# Minibinder design against a MaoC-like domain-containing protein

The target is a MaoC-like domain-containing protein from Alphaproteobacteria.

Target sequence: MKVSLPFTVLAEDMAAFAQVSGDYNPIHTDADFARSRGFQGPLVYGGLLLAQVSRVIGMRLPGRNAVWTRVEMDFRKPLMVGEGAHVEAEIINISQAVRQIELKLRISVAQRLLAKGMAEVLVLGND

Starting binder: DRTAKIRISGPNKGETFEEVFMKAMVFLDALMQLIDAFNGDDDDDVRMTVYRKGDLLYLDIEVTIGSDNDELFEELEELLEEVREAMSEIFNQ

Modelled complex:
Amino acid sequence: MKVSLPFTVLAEDMAAFAQVSGDYNPIHTDADFARSRGFQGPLVYGGLLLAQVSRVIGMRLPGRNAVWTRVEMDFRKPLMVGEGAHVEAEIINISQAVRQIELKLRISVAQRLLAKGMAEVLVLGND
Amino acid sequence: DRTAKIRISGPNKGETFEEVFMKAMVFLDALMQLIDAFNGDDDDDVRMTVYRKGDLLYLDIEVTIGSDNDELFEELEELLEEVREAMSEIFNQ
């Protein structure tokens, strides 16, 4: 079973994260600075990528009552503000005896892989 | 490939799993920018793992570079030590 959710990080999302985190590094906030470093524009905060992983696990697969016991993410390439991306989760193992699901995770823009990983999740409750 | 790594552990209380991971993600961009400044290649990555084991919560951060660049690697090790110190304070609160 596999779920893929689209997302796009917008300038207002970046501003909100800067205020909450206190991280005003110009690589995230200044388009001219980001371009001087060879990027097409400001880089999305890593914390906003993790927020999308949280969304797919907590809202869809497995959804409510999920408790994270292990999450591993390999970050390889940055996401640019405004790029249409997908967060994907795929069940690769189910252990009914201990109510655990193993998920394969990916974040991508079209065919370009930005991050990959895995999660071990306990599903609490009756299901 | 060369790998620099740190591990931090602490009591599994007070902080949720997600909160620890989110705080660690603040450092991801600094690590990625350092790699990129030395013209990193496609095999470079930053791996962050948070997991529970026994009564402890663990955070592992591993940075792998594909190039044989001693200057980059030394700077990565210094940055990771700064991250370890900052995150250790969070784990011990």

All structures here are models, and every gain, loss or tie in binding is computed rather than measured.

## The first helix and second strand

The binder mutant Phe17Leu/Arg47Gln/Tyr51Leu is predicted to bind far more weakly than the starting design. Originally, Phe17 in the first helix packs on target Trp68 and Val71. In the second strand, Arg47 forms salt bridges with target Glu72 and Asp74, and Tyr51 lies against target Arg70. The mutant has no reliable modelled pose, so the loss cannot be traced to one mutation.

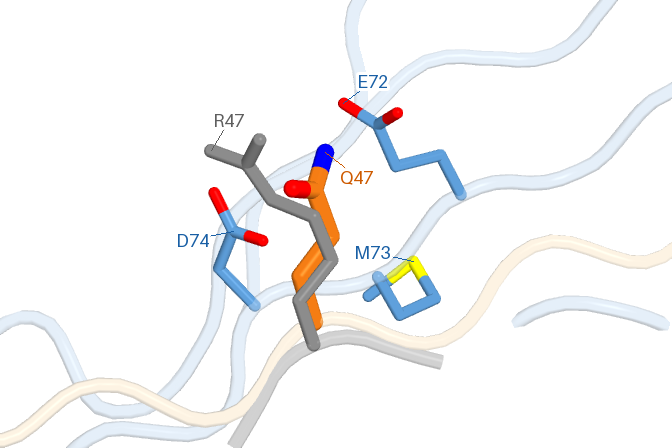
Arg47Gln, overlaid on the starting pose near target Glu72, Met73 and Asp74, with the old side chain gray, the new one orange and the target blue. These views use one predicted model apiece and draw its polar contacts as dashes; only those that persist from model to model count as bonds in the text.

Phe17Met/Thr49Gln scores below the starting design. Met17 keeps target Trp68 but trades Val71 for Thr69, while Gln49 adds a hydrogen bond to target Arg70. Binder Arg52 loses its backbone pairing with target Thr69. The new bond may not make up for poorer hydrophobic packing and looser strand pairing.

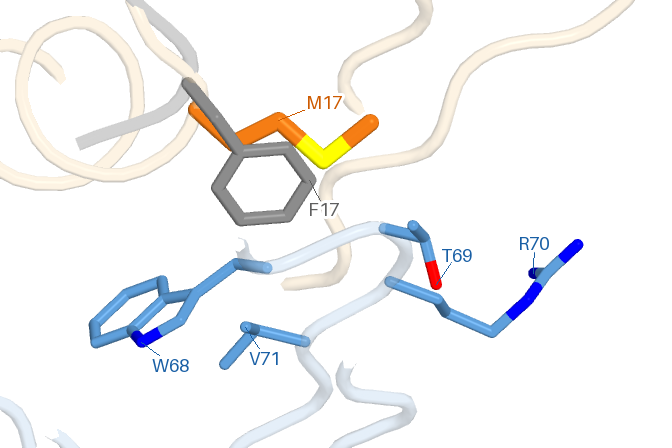
Phe17Met beside target Trp68, Thr69, Arg70 and Val71.

Glu18Val/Tyr51Glu comes out level with the starting design in the prediction. Neither residue at binder position 18 makes a lasting contact. Glu51 packs on target Arg70 as the tyrosine did and adds a salt bridge, perhaps worth little because water competes for surface charges. The starting design remains the current lead.

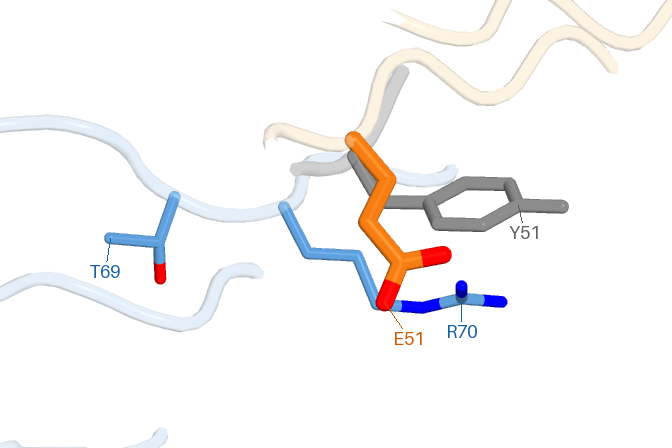
Tyr51Glu beside target Thr69 and Arg70.

## The helix end and the following loop

Leu28Trp/Asp43Leu is expected to be a much weaker binder than the current lead. Binder Leu28 rests on target Phe75, while Asp43, in the loop, has no steady partner. The mutant cannot be placed with confidence. Tryptophan may be too bulky here, though the loop mutation could also be responsible.

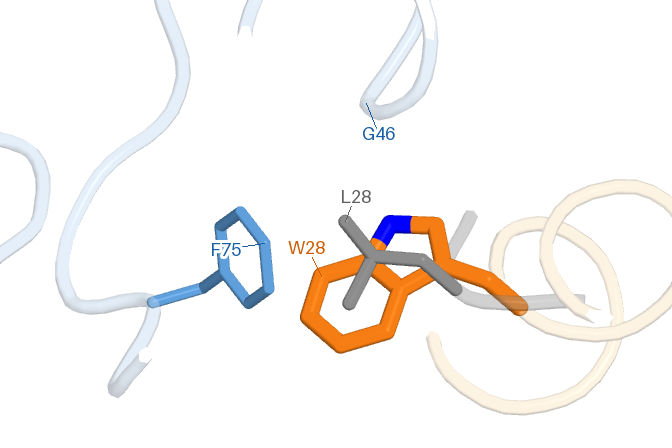
Leu28Trp near target Gly46 and Phe75.

Asp36Trp/Ala37Ser is predicted to bind more tightly and becomes the current lead. Near the end of the helix, Asp36 packed only on target Phe39, whereas Trp36 also reaches target Leu43, Lys77 and Pro78. A broad aromatic ring suits this loop surface of nonpolar groups, including the lysine's carbon chain. Position 37 makes no stable contact either way, so tryptophan is the likelier, though unproven, source of the gain.

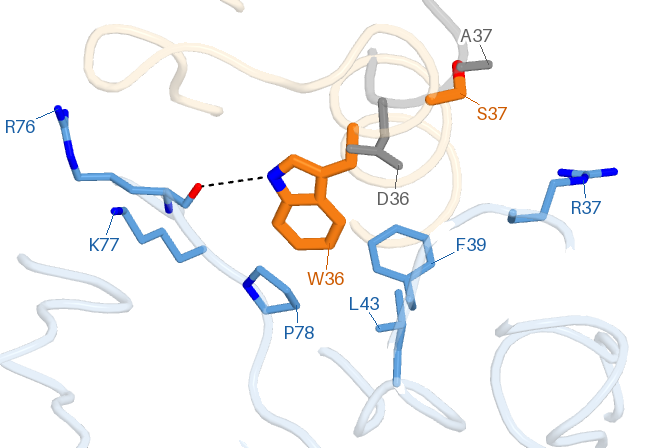
Asp36Trp/Ala37Ser with target Arg37, Phe39, Leu43, Arg76, Lys77 and Pro78.

Val26Lys/Phe38Asn/Asp45Ala comes out ahead in the prediction and takes over as the current lead. Binder Asp45 formed a salt bridge with target Arg76 but sat near the like charge of target Asp74. Ala45 gives up both interactions and packs on Arg76, as binder Trp36 now does too, while binder Met22 and Met32 lose target Leu50 and Arg76, respectively. Position 26 only grazes target Asp23 before and after, and position 38 has no regular partner. Relief of repulsion is a plausible cause, but it is not tested alone.

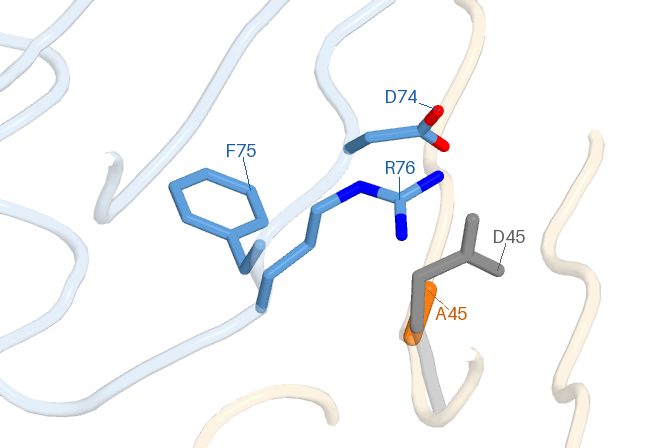
Asp45Ala beside target Asp74, Phe75 and Arg76.

## The helix face and the target's strand edge

Phe17Ile/Asp42Asn/Arg47Leu scores about the same as the current lead and is not kept. Ile17 retains target Trp68, Thr69 and Val71 but not Arg70. Asn42 hydrogen-bonds to target Lys77 in place of a salt bridge and loses a backbone bond to target Arg76. Leu47 still packs on target Glu72 and Asp74, without salt bridges. These charge pairs seem dispensable here, although new helix contacts with target Tyr45, Leu50 and Phe75 may compensate.

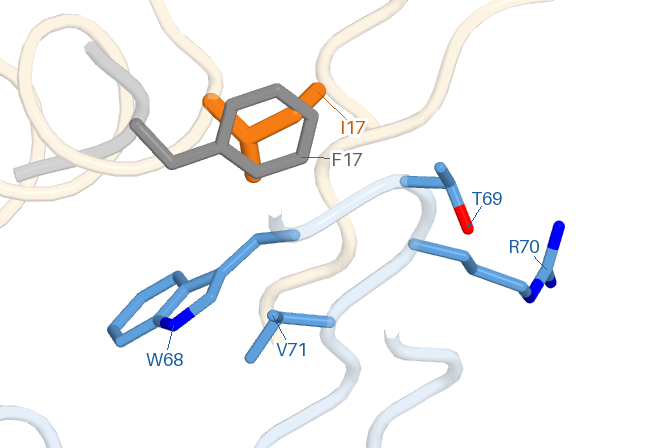
Phe17Ile beside target Trp68, Thr69, Arg70 and Val71.

With Met22Trp/Met32Trp, the design is predicted to bind more weakly. Trp22 packs on the target's Phe17 as methionine did, and Trp32 keeps target Phe75 while adding Arg76. However, binder Trp36 loses its packing and hydrogen bond with Arg76, and binder Arg47 loses its salt bridge to target Glu72. The added bulk may displace useful neighbors.

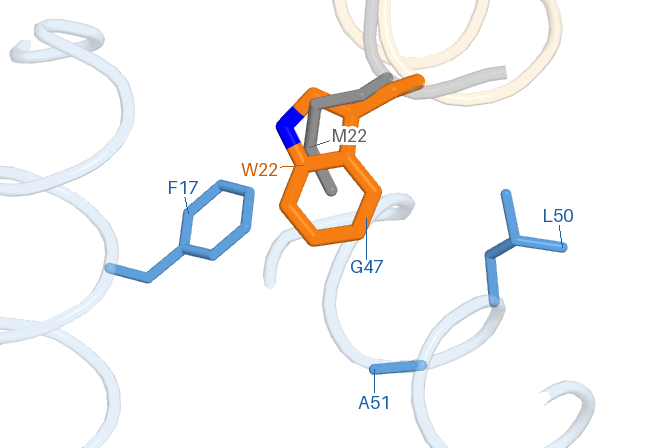
Met22Trp beside target Phe17, Gly47, Leu50 and Ala51.

Leu28Met/Met32Asp falls behind the current lead in the prediction. Met28 preserves the contact with target Phe75, but Asp32 scarcely reaches the ring that Met32 packed against. A short, charged side chain is probably a poor partner for this aromatic surface, and a new contact between binder Ser37 and target Phe39 does not rescue the mutant.

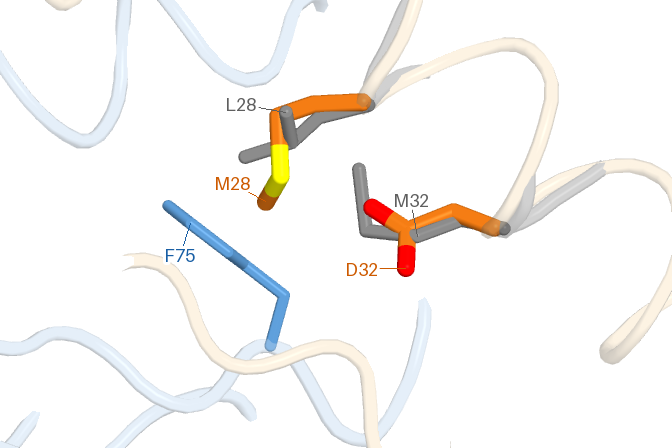
Leu28Met/Met32Asp beside target Phe75.

Predicted binding is essentially unchanged by Leu28Ile/Met48Glu, and the current lead stays. Ile28 packs on target Phe75 as leucine did. Glu48 keeps the backbone hydrogen bond to target Met73, an interaction that needs no particular side chain.

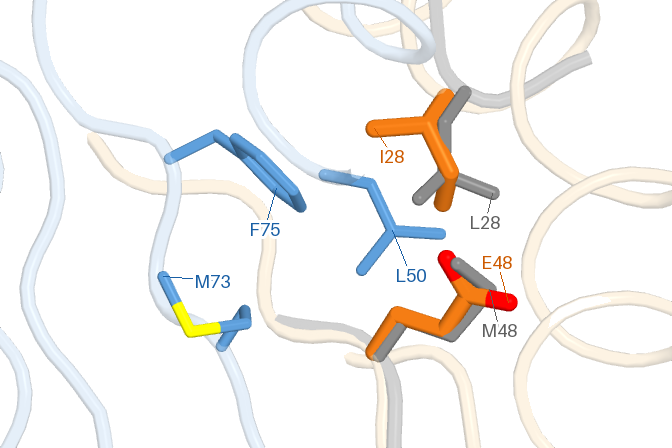
Met48Glu/Leu28Ile near target Leu50, Met73 and Phe75.

Asp29Tyr/Met48Lys scores far below the current lead. Binder Asp29 packs on target His28 and hydrogen-bonds to the backbone of target Gly46, despite the nearby negative charge of target Asp23. Binder Met48 pairs with the backbone of target Met73. The mutant yields no trustworthy pose. Since position 48 accepts glutamate, crowding by Tyr29 is a reasonable suspect, but lysine may behave differently.

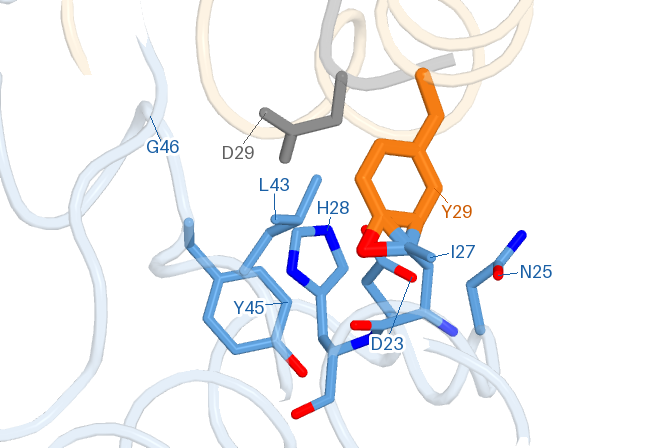
Asp29Tyr near target Asp23, Asn25, Ile27, His28, Tyr45 and Gly46.

Phe17Tyr/Met32Ile is expected to be a weaker binder. Tyr17 gains a hydrogen bond to the backbone of target Thr69 but loses target Val71, as Met17 did and the tolerated Ile17 did not. Ile32 no longer holds target Phe75, and binder Trp36 and Thr49 lose their packing on target Leu43 and Arg70, respectively. Lost nonpolar contact probably outweighs the new bond.

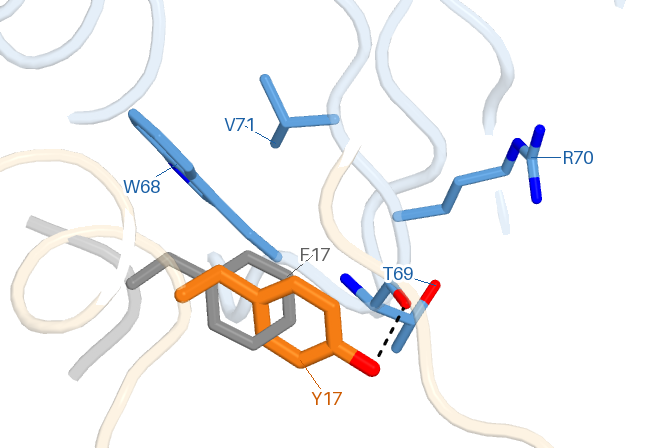
Phe17Tyr beside target Trp68, Thr69, Arg70 and Val71.

The prediction puts Phe21His/Asp29Asn behind the current lead. Asn29 keeps the contacts with target His28 and Gly46 and removes the like-charge pairing with target Asp23, which looks favorable. But His21 keeps only target Leu50, where Phe21 also reached Val71, and binder Glu18 slips off target Trp68. A more polar ring in this hydrophobic patch is the likelier cost.

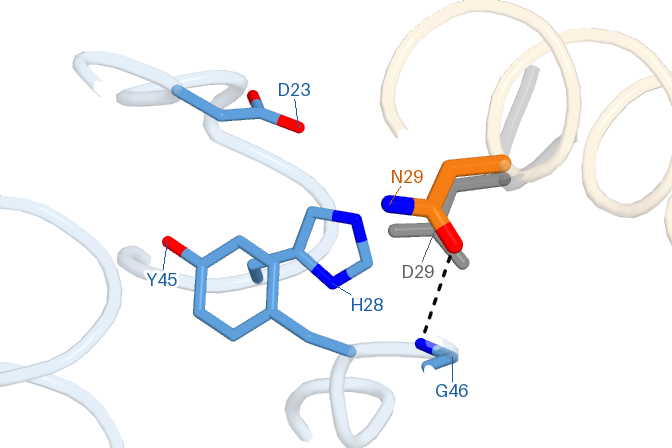
Asp29Asn near target Asp23, His28, Tyr45 and Gly46.

## The rim and the binder's scaffold

Tyr51Gly/Gly66Met is predicted to bind more weakly. Gly51 only brushes target Thr69 and Arg70, giving up the packing on Arg70 that both tyrosine and glutamate provide. Glycine may also destabilize the strand. Binder position 66 has no steady target contact in either form. Target Arg76 picks up binder Met32 and Asp43 but loses its hydrogen bond with the binder's Asp42 backbone.

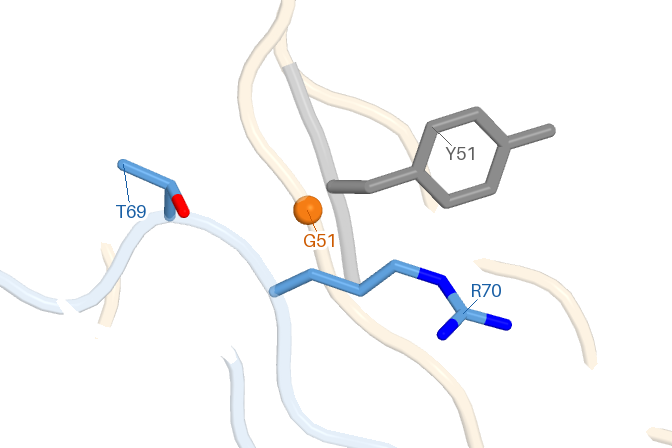
Tyr51Gly beside target Thr69 and Arg70.

Glu18Tyr/Asp44Glu scores below the current lead, in which Glu18 hydrogen-bonds to target Ser54 and packs on target Trp68. Tyr18 instead bonds to the backbone of target Gly47 and packs on target Leu50 and Ala51. Binder position 44 stays at the fringe of target Phe75 and Arg76. One set of contacts replaces another, so the contacts do not clearly explain the decline.

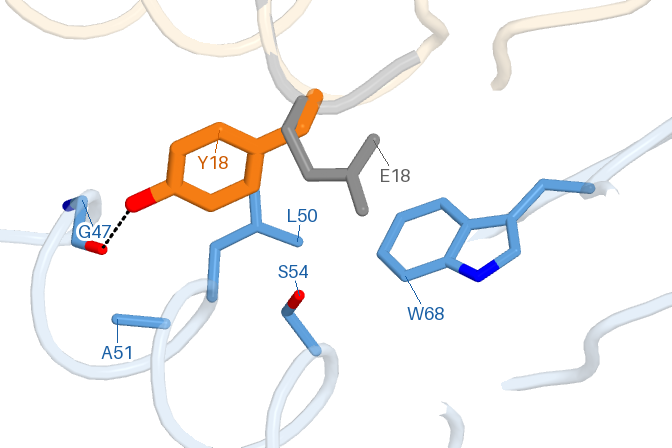
Glu18Tyr near target Gly47, Leu50, Ala51, Ser54 and Trp68.

Ala4Arg/Ser9Val is expected to be a stronger binder and becomes the current lead. Both positions lie in the binder's first strand, with no steady target contact before or after. Elsewhere, the binder's Glu15 backbone gains a hydrogen bond to target Trp68, binder Phe17 trades target Thr69 and Arg70 for Ile57, and binder Glu18 shifts its packing from Trp68 to Ser54. The effect seems indirect, perhaps because valine favors strands and steadies the fold.

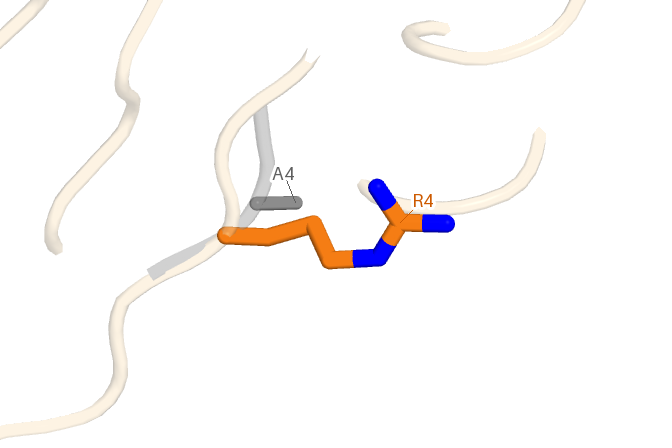
Ala4Arg, with no target residue close enough to be drawn.

## The final design

This last mutant is the best overall. It carries Ala4Arg/Ser9Val/Val26Lys/Asp36Trp/Ala37Ser/Phe38Asn/Asp45Ala, has a confidently modelled interface and is predicted to bind far more tightly than the starting design.

Final binder: DRTRKIRIVGPNKGETFEEVFMKAMKFLDALMQLIWSNNGDDDDAVRMTVYRKGDLLYLDIEVTIGSDNDELFEELEELLEEVREAMSEIFNQ

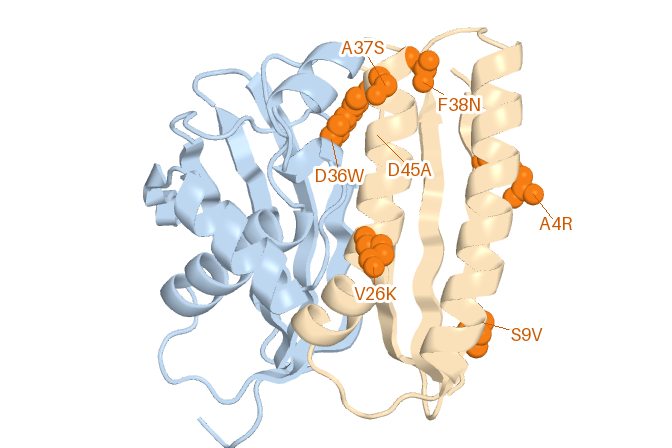
The final complex, with the target pale blue, the binder pale orange and side chains that differ from the start as orange spheres.

## What the target wants from a binder

The predictions favor a strand paired along the target's edge, with a hydrophobic helix face beside it. Binder residues 46, 48, 50 and 52 make backbone bonds to target Phe75, Met73, Val71 and Thr69. On that strand, position 51 prefers a side chain that reaches target Arg70, and the salt bridges of Arg47 appear optional.

On the helix, the favored residues are phenylalanine or isoleucine at 17 and phenylalanine at 21, both reaching target Val71. Methionines at 22, 25 and 32 cover target Phe17, Leu50 and Phe75, and leucine or isoleucine suits 28. Position 29 seems to need a small polar residue that can bond to target Gly46. The improved designs have tryptophan at 36, against target Phe39 and residues 76 to 78, and later an uncharged alanine at 45, near target Asp74.

The predictions disfavor mutants with bulky aromatics at 18, 22, 28, 29 or 32, polar replacements at 21 or 32, or glycine at 51. Because mutations always come in combination, each of these preferences remains an inference.